# Mutational analysis of a minibinder against YbeY

The target is the bacterial rRNA maturation RNase YbeY.

Target sequence: MISVLIKSAKKFGFQEDQLRSVVRKILKKYHFDNCELSLVFVEPSEILRLNQKYRALNEATSVLTFFQGQAYPPAGRVNPKRKQGITPEKFLLLGDIVLCPEVAKEKNLTINFLLEHGIRNLLSEIPTAESLRT

Starting minibinder sequence: MSPLEELLELSGTLPPGVLSPSESGRPPIILLAVDDPEEALEDFRRVVEEYERDRERLSPEEARERLKERVAEFYFKWRERFREEYRRRRQ

This is the structural model for those sequences.
């Protein structure tokens, strides 16, 4: 199961179900399942402030990613959503993709391109088996 | 100071590998996505304060391990809060 949490998409004219479908399609292409990510839509002023903090990320001002990489629930916790019957017992919290459609439009970038770029960035931060052995 | 600016300032005080395995100082953006970011920032501020107290009394390794545990509990709480808010908006 792939969980996609979305903040403020409707304010920027995006349909949440369509965004969720695109994200699931991208993750399935990379053979990922049982994970969660969030999409957070922001104004240019907010993404600029985030970008100023992380100046090494300046070329991605229309999209920023914040990898979390934690198992849900944490060790020793029971998944409360088991009783709701809609989520798996365990999944990976990939993190957050922060999107600024106004900057993307200025750069002639589509929402699908931003989602693909953001997901690839999150997946690239997952530790490899070799990293985990040390 | 805006919630974003405070989040960035607090995040910058923490050691590497705590907020994210890849980089030091990465802010927990989920705090800006909840309905009450001021409450989330207050909780995050307490996490930082408890770490600073632990640094005065514990070895660097012990203080770091406690910080990691508090960050994990903090993320669990606030991602669950966000999921609840998101679910309510869809109903």
């Amino acid at each position: 199961m792939i969980s996609v949490l979305i903040k403020s998409a409707k304010k920027f004219g995006f349909q949440e179900d369509q965004l969720r479908s695109v994200v699931r399609k991208i993750l399935k292409k990379y053979h990922f399942d049982n994970c969660e990510l969030s999409l957070v839509f922001v104004e240019p002023s907010e993404i600029l402030r985030l970008n100023q903090k992380y100046r090494a990320l300046n070329e991605a001002t229309s999209v920023l990613t914040f990898f979390q990489g934690q198992a849900y629930p944490p060790a020793g916790r029971v998944n409360p959503k088991r009783k709701q019957g809609i989520t798996p017992e365990k999944f990976l919290l990939l993190g957050d993709i922060v999107l600024c459609p106004e900057v993307a439009k200025e750069k002639n970038l589509t929402i699908n391109f931003l989602l693909e770029h953001g997901i690839r960035n999150l997946l690239s931060e997952i530790p490899t088996a070799e990293s985990l052995r040390t | 100071m805006s919630p974003l600016e405070e989040l960035l300032e607090l995040s910058g005080t923490l050691p590497p590998g705590v907020l994210s395995p890849s980089e030091s100082g990465r802010p927990p953006i989920i705090l800006l996505a909840v309905d009450d970011p001021e409450e989330a920032l207050e909780d995050f501020r307490r996490v930082v304060e408890e770490y600073e107290r632990d640094r005065e009394r514990l070895s660097p390794e012990e203080a770091r391990e406690r910080l990691k545990e508090r960050v994990a509990e903090f993320y669990f709480k606030w991602r669950e809060r966000f999921r609840e808010e998101y679910r309510r908006r869809r109903q």

All structures and binding outcomes described here are model predictions, and experiments could show something different.

## L8Y/Y86P

In the starting binder, Leu8 in helix 1 rests against target Lys53, while Tyr86 in helix 4 lies on target Leu5 and Ile6 and hydrogen-bonds to Arg20. Owing to L8Y/Y86P, the complex is predicted to weaken, and the start remains the working design. The binder shifts, its Tyr8 meets target Tyr54, and its Pro86 has no lasting contact. Proline probably distorts helix 4, although the two mutations cannot be separated.

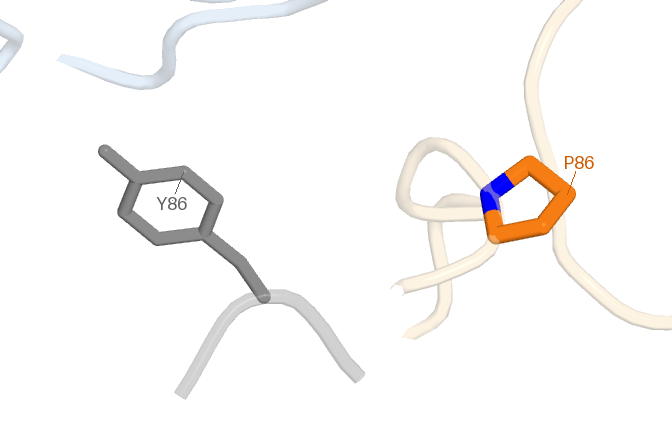
Y86P, with the old binder overlaid on the new pose; close-ups show old side chains in gray, new ones in orange and target residues in blue, though none is near enough here. Only one of the repeated predictions is pictured each time, with dashes for its possible hydrogen bonds; only those that persist from model to model count as bonds in the text.

## S22L/R83H

Binder Ser22 in helix 2 hydrogen-bonds to target Glu125. Binder Arg83 in helix 4 touches target Leu5 and Tyr72 and forms a salt bridge with Glu36. The S22L/R83H mutant is predicted to bind far more loosely than the working design and is dropped. It cannot be placed reliably on the target. Plausibly, leucine forfeits the hydrogen bond and the shorter, mostly neutral histidine cannot sustain the salt bridge.

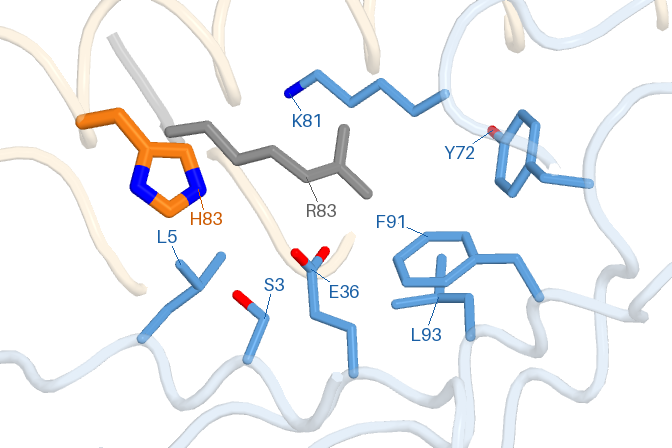
R83H, with target residues including Leu5, Glu36 and Tyr72.

## L4D/I29R

Binder Leu4 in helix 1 contacts target Arg49 and Leu50, and binder Ile29 in helix 2 sits against target Leu50, Phe66 and Asp96. With L4D/I29R included, the binder is expected to fall far short of the working design, which is kept. No dependable binding geometry emerges. Both mutations put charge beside hydrophobic target residues, where shedding water is probably costly.

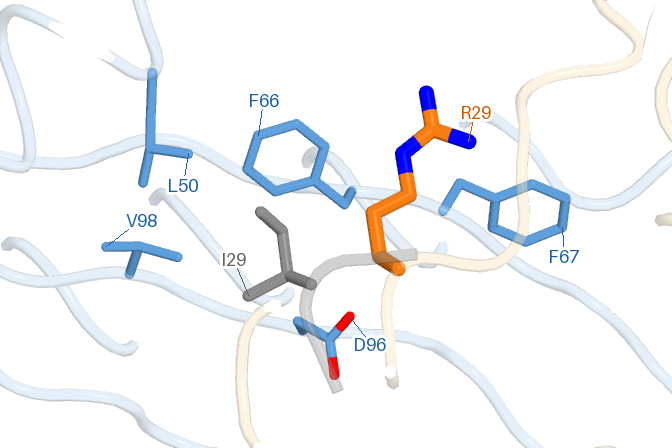
I29R, with target Leu50, Phe66, Phe67, Asp96 and Val98.

## V18E/Y86E

Binder Val18 lies in a loop with no persistent target contact, whereas Tyr86 engages target Leu5, Ile6 and Arg20. Carrying V18E/Y86E, the binder is predicted to bind far more readily, and it becomes the working design.

Binder Glu86 still touches target Leu5 and Ile6 and now forms a salt bridge with Arg20, which may outweigh repulsion from nearby target Glu16. The binder also repositions, gaining hydrogen bonds from its Ser24 backbone to target Tyr54 and from its Arg26 to target Gln68. Binder Glu18 stays off the interface, but an indirect contribution cannot be excluded.

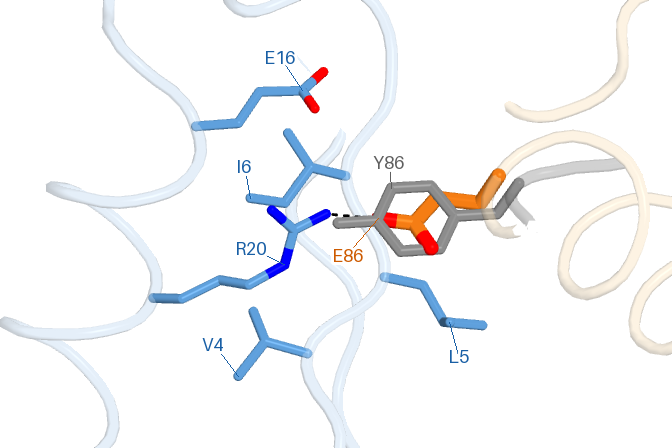
Y86E, with target Val4, Leu5, Ile6, Glu16 and Arg20.

## Y75H/E86P

In binder helix 4, Tyr75 touches target Leu93 and hydrogen-bonds to Asp96, while Glu86 pairs with target Arg20. Owing to Y75H/E86P, the modelled complex weakens sharply, and the mutant is set aside. In a shifted pose, binder His75 reaches target Gln70 and Tyr72 instead, and binder Pro86 disengages. Losing both polar anchors, along with proline's strain on the helix, is a likely cause.

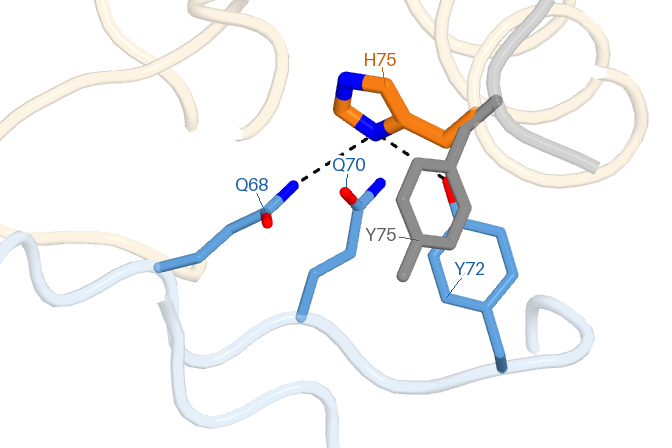
Y75H, with the old binder overlaid on the new pose beside target Gln68, Gln70 and Tyr72.

## E80Y/F82M

Also in helix 4, binder Glu80 leans on target Arg77, and binder Phe82 covers the target strand at Leu5, Ile6 and Lys7. The prediction for E80Y/F82M is much looser binding, so the working design stands. Binder Tyr80 only grazes target Tyr72, and binder Met82 retains just target Leu5. A flexible methionine probably covers the strand less well than a flat ring, though E80Y may share the blame.

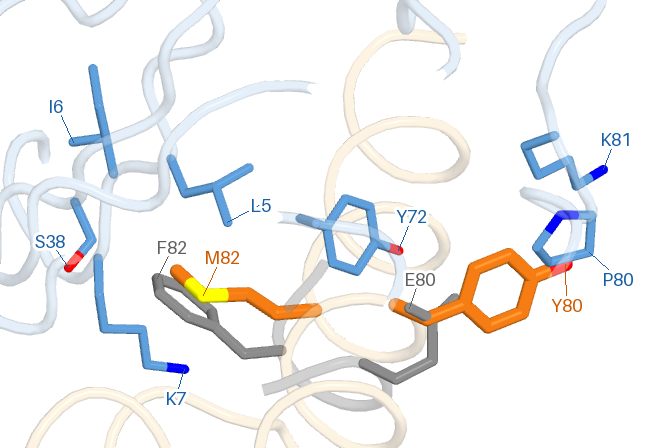
F82M and E80Y, with target residues including Leu5, Ile6, Lys7 and Tyr72.

## L32I/F82V

Binder Leu32 in helix 2 nestles against target Val42, Glu46 and Leu50, while binder Phe82 spans target Leu5 to Lys7. As long as L32I/F82V is present, the binder is expected to underperform the working design badly, and neither mutation is kept. The pose moves, binder Ile32 loses its hold, and binder Val82 reaches only target Leu5. Both replacements are beta-branched, which may cost helix stability as well as reach.

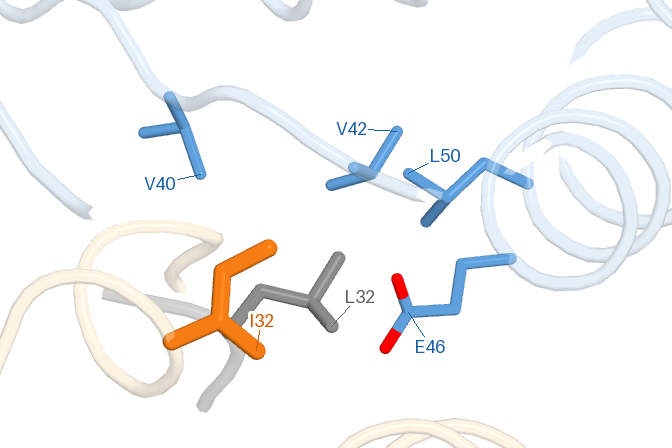
L32I, with target Val40, Val42, Glu46 and Leu50.

## R26L/D35E

Binder Arg26 in helix 2 hydrogen-bonds to target Gln68, and Asp35 in a binder loop forms a salt bridge with target Lys7. With R26L/D35E, the binder is predicted to bind less readily and is not retained. Its Leu26 merely brushes target Gln68, and its Glu35 finds no stable partner. Since glutamate keeps the charge, the lost bridge suggests that side-chain length matters here.

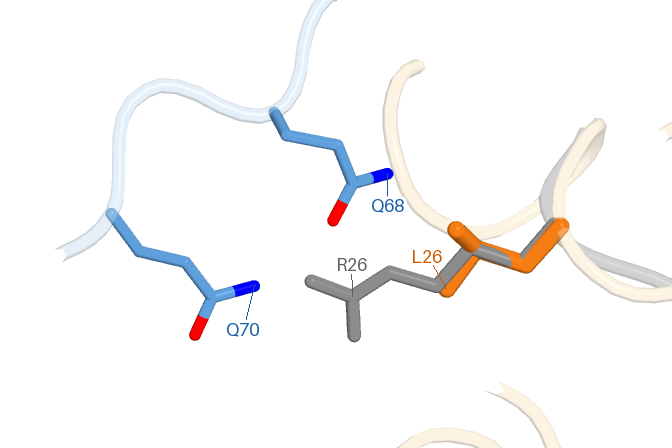
R26L, with target Gln68 and Gln70.

## G25V/R89Y

Binder Gly25 in helix 2 lightly touches target Tyr54 and Phe66, and binder Arg89 in helix 4 hydrogen-bonds to the backbone of target Ile6. G25V/R89Y weakens the computed complex greatly and is discarded. Neither new residue holds a contact, and the binder shifts, losing its Ser24 bond to target Tyr54. Valine may fit poorly in glycine's place, and tyrosine apparently cannot reproduce arginine's bond.

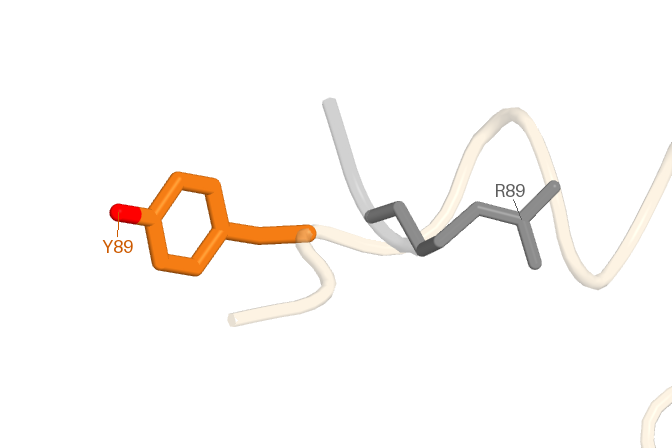
R89Y, with the old binder overlaid on the new pose and no target residue near enough to draw.

## E80Q/E86F

Binder Glu80 contacts target Arg77, and binder Glu86 bridges to target Arg20 beside Leu5 and Ile6. For E80Q/E86F, predicted binding is far looser, leaving the working design unchanged. The mutant's placement is too uncertain to assign contacts. Phenylalanine offers target Arg20 neither a charge nor a hydroxyl, which may explain part of the loss.

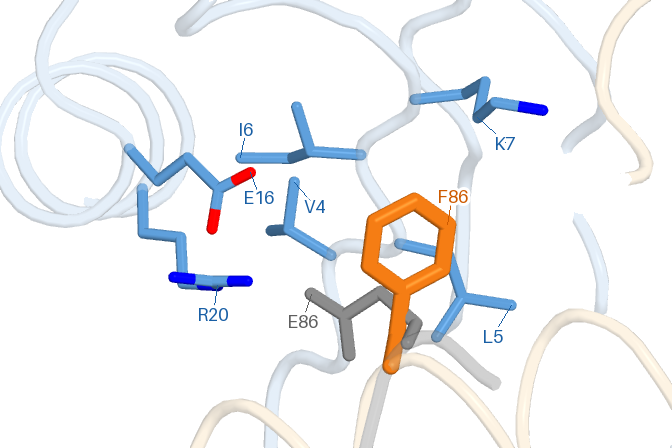
E86F, overlaid on the earlier design's pose, with target residues including Leu5, Ile6, Glu16 and Arg20.

## F82W/E86D

Binder Phe82 and Glu86, a helical turn apart, share target Leu5 and Ile6 and also reach target Lys7 and Arg20, respectively. With F82W/E86D included, the binder is expected to outbind the working design and takes its place.

Binder Trp82 keeps the strand contacts and extends to target Ser38 and Val40, while binder Asp86 preserves the bridge to target Arg20. Elsewhere, binder Ser22 gains hydrogen bonds with target Phe67 and Gln68, although binder Leu32 loses some packing. The larger ring plausibly buries more surface, but neither mutation is tested alone.

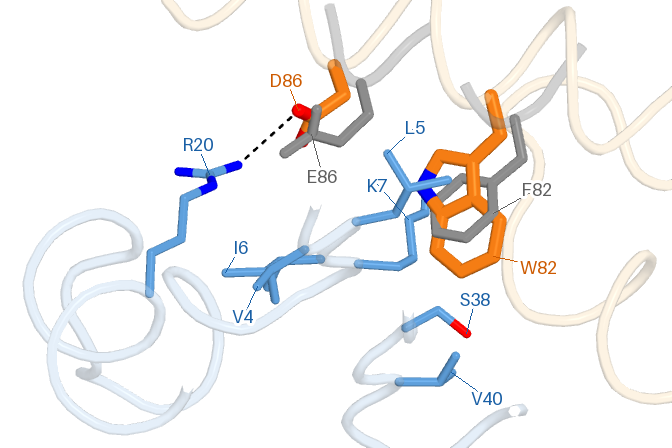
F82W and E86D, with target residues including Leu5, Lys7, Arg20, Ser38 and Val40.

## I29R/F76M

Binder Ile29 rests on target Phe66 and Asp96, and binder Phe76 in helix 4 fits among target loop residues Gln70, Tyr72, Pro74 and Leu93. Owing to I29R/F76M, the complex is predicted to weaken severely, and the pair is dropped. In the displaced binder, Arg29 skims target Gln68 without pairing with Asp96, and Met76 keeps only target Tyr72. Hydrophobic packing appears to suffer at both sites.

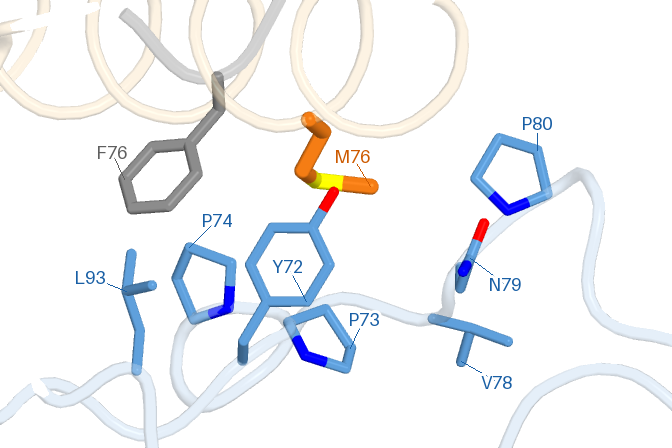
F76M, with target residues including Tyr72, Pro73, Pro74 and Leu93.

## E5A/G25N

Binder Glu5 in helix 1 forms a salt bridge with target Arg49, while binder Gly25 just reaches target Tyr54 and Phe66. The E5A/G25N mutant is computed to bind more loosely and is not adopted. Its Asn25 sits against both aromatic residues and hydrogen-bonds to target Gln68, while its Ala5 still touches target Arg49. Loss of the salt bridge and of binder Ser22's hydrogen bonds may outweigh these gains.

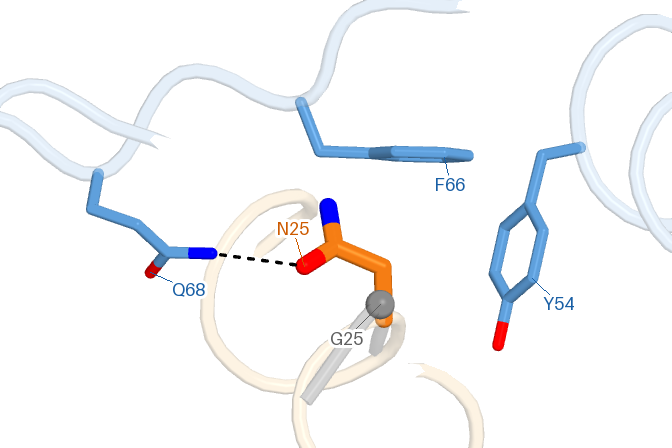
G25N, with target Tyr54, Phe66 and Gln68.

## G25S/Y75L

Binder Gly25 borders target Tyr54 and Phe66, and binder Tyr75 contacts target Gln68 and Leu93 while hydrogen-bonding to Asp96. With G25S/Y75L present, the binder is expected to trail far behind the working design, which stays. The pose changes, binder Ser25 scarcely meets target Tyr54, and binder Leu75 and Ser22 lose the earlier contacts. Removing tyrosine's ring and hydroxyl probably contributes.

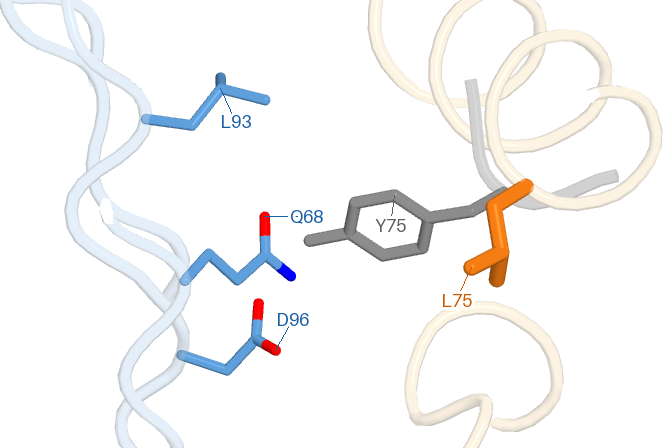
Y75L, with target Gln68, Leu93 and Asp96.

## W82F/D86Y

Binder Trp82 covers target Leu5 to Lys7, Ser38 and Val40, and binder Asp86 pairs with target Arg20. Returned to its starting residues here by W82F/D86Y, the binder is predicted to bind less readily, so the reversal is rejected. Its Phe82 misses target Val40, and its Tyr86 offers target Arg20 a hydrogen bond in place of a salt bridge. This is consistent with a joint preference for the larger ring and the acid.

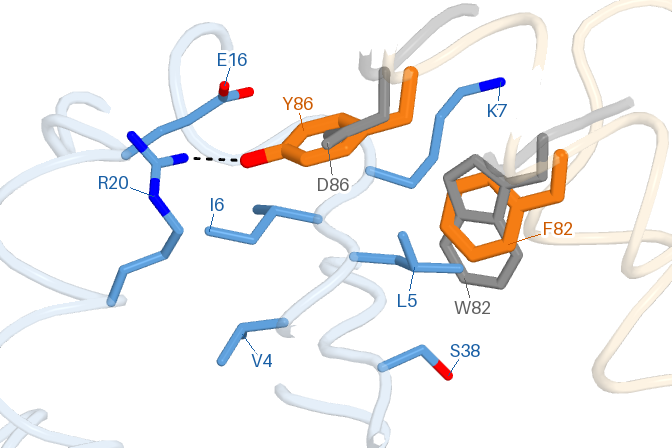
W82F and D86Y, with target residues including Leu5, Ile6, Lys7, Arg20 and Ser38.

## I29F/R90E

Binder Ile29 contacts target Phe66 and Asp96, while binder Arg90 in helix 4 lies near the like charges of target Arg20 and Arg24. As a result of I29F/R90E, the modelled complex weakens greatly, and the working design is kept. Binder Glu90 gains a salt bridge with target Arg20, but binder Phe29 has no settled contact. The ring may not fit isoleucine's site, and the new charge pair does not rescue the mutant.

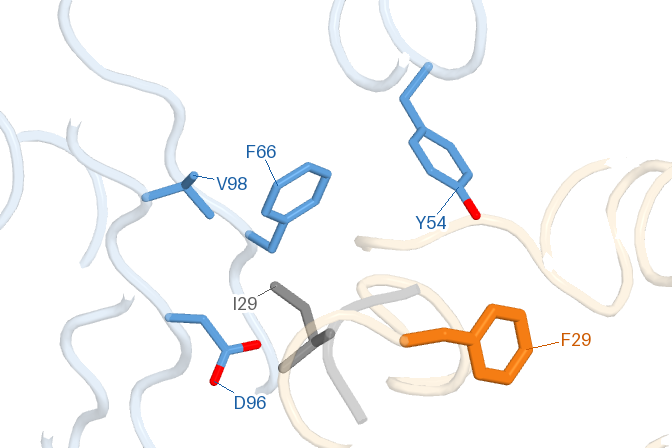
I29F, with target Tyr54, Phe66, Asp96 and Val98.

## I29L/D35Q

Binder Ile29 lies against target Phe66 and Asp96, and binder Asp35 pairs with target Lys7. Predicted binding for I29L/D35Q is far looser, and the mutant is dropped. Binder Leu29 keeps target Asp96 but loses Phe66, while binder Gln35 hardly reaches target Lys7. Altered branching and the missing charge could each be responsible.

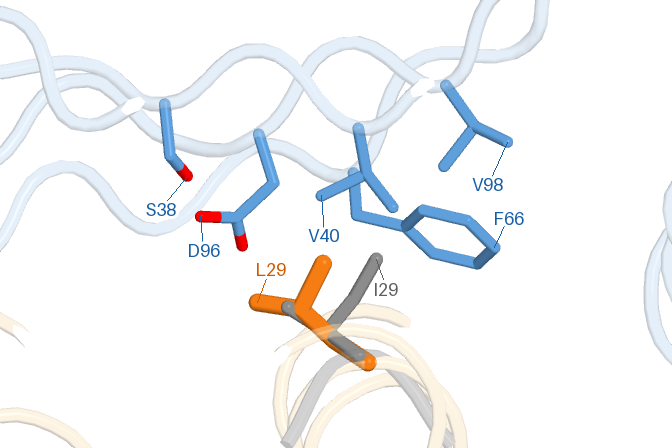
I29L, with target Ser38, Val40, Phe66, Asp96 and Val98.

## D35V/R90Y

Binder Asp35 bridges to target Lys7, and binder Arg90 rests on target Arg20 near Arg24. As long as D35V/R90Y is included, the binder is expected to fall far below the working design, so neither mutation is adopted. Binder Tyr90 hydrogen-bonds to target Glu16, but binder Val35 only brushes target Lys7, and binder Trp82 loses target Val40. The broken salt bridge is a likely contributor, as with the other replacements of Asp35.

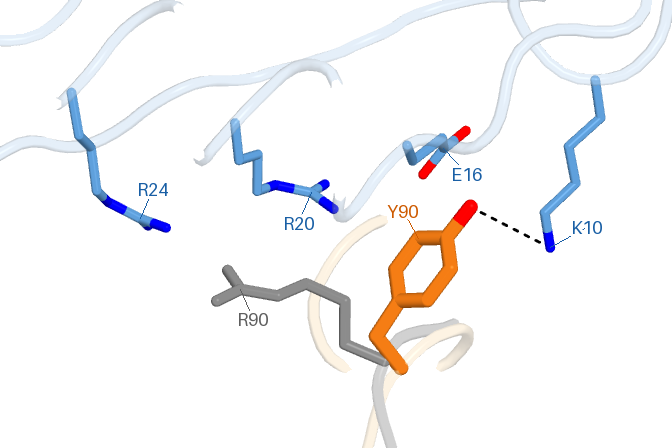
R90Y, with target Lys10, Glu16, Arg20 and Arg24.

## V18E/F82W/Y86D

The best design overall carries V18E/F82W/Y86D, reached through V18E/Y86E and then F82W/E86D. It is predicted to bind far better than the start, with a confidently modelled interface.

Final sequence: MSPLEELLELSGTLPPGELSPSESGRPPIILLAVDDPEEALEDFRRVVEEYERDRERLSPEEARERLKERVAEFYFKWRERWREEDRRRRQ

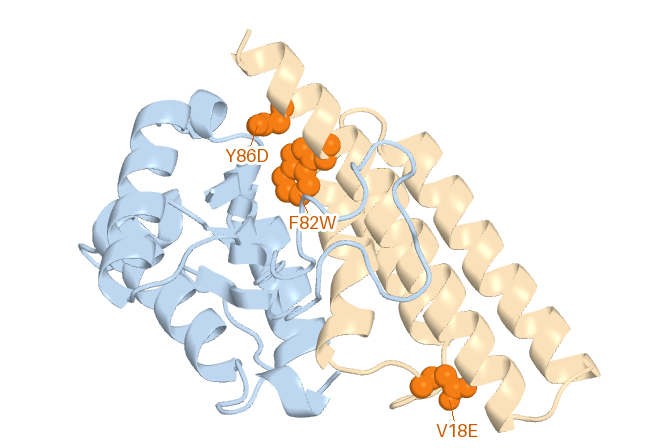
The final complex, with the target in pale blue, the binder in pale orange and side chains that differ from the start as orange spheres.

The predictions favor a binder whose helix 4 combines aromatic packing with complementary charge. They prefer tryptophan at position 82, across the target strands bearing Leu5 and Val40, together with an acid at 86 facing target Arg20. Binder Tyr75 supplies a hydrogen bond to target Asp96, binder Phe76 fills the target loop around Tyr72, and binder Arg79, Arg83 and Arg89 meet target acids. Outside this helix, the favored binder keeps isoleucine at 29 against target Phe66, aspartate at 35 against target Lys7, glycine at 25, and the polar Ser22 and Arg26 beside target Gln68.

The predictions disfavor proline or phenylalanine at binder position 86, smaller side chains at 75, 76 and 82, and even conservative replacements at 29 and 35. Because every mutant changes two residues, these preferences for individual positions remain inferences.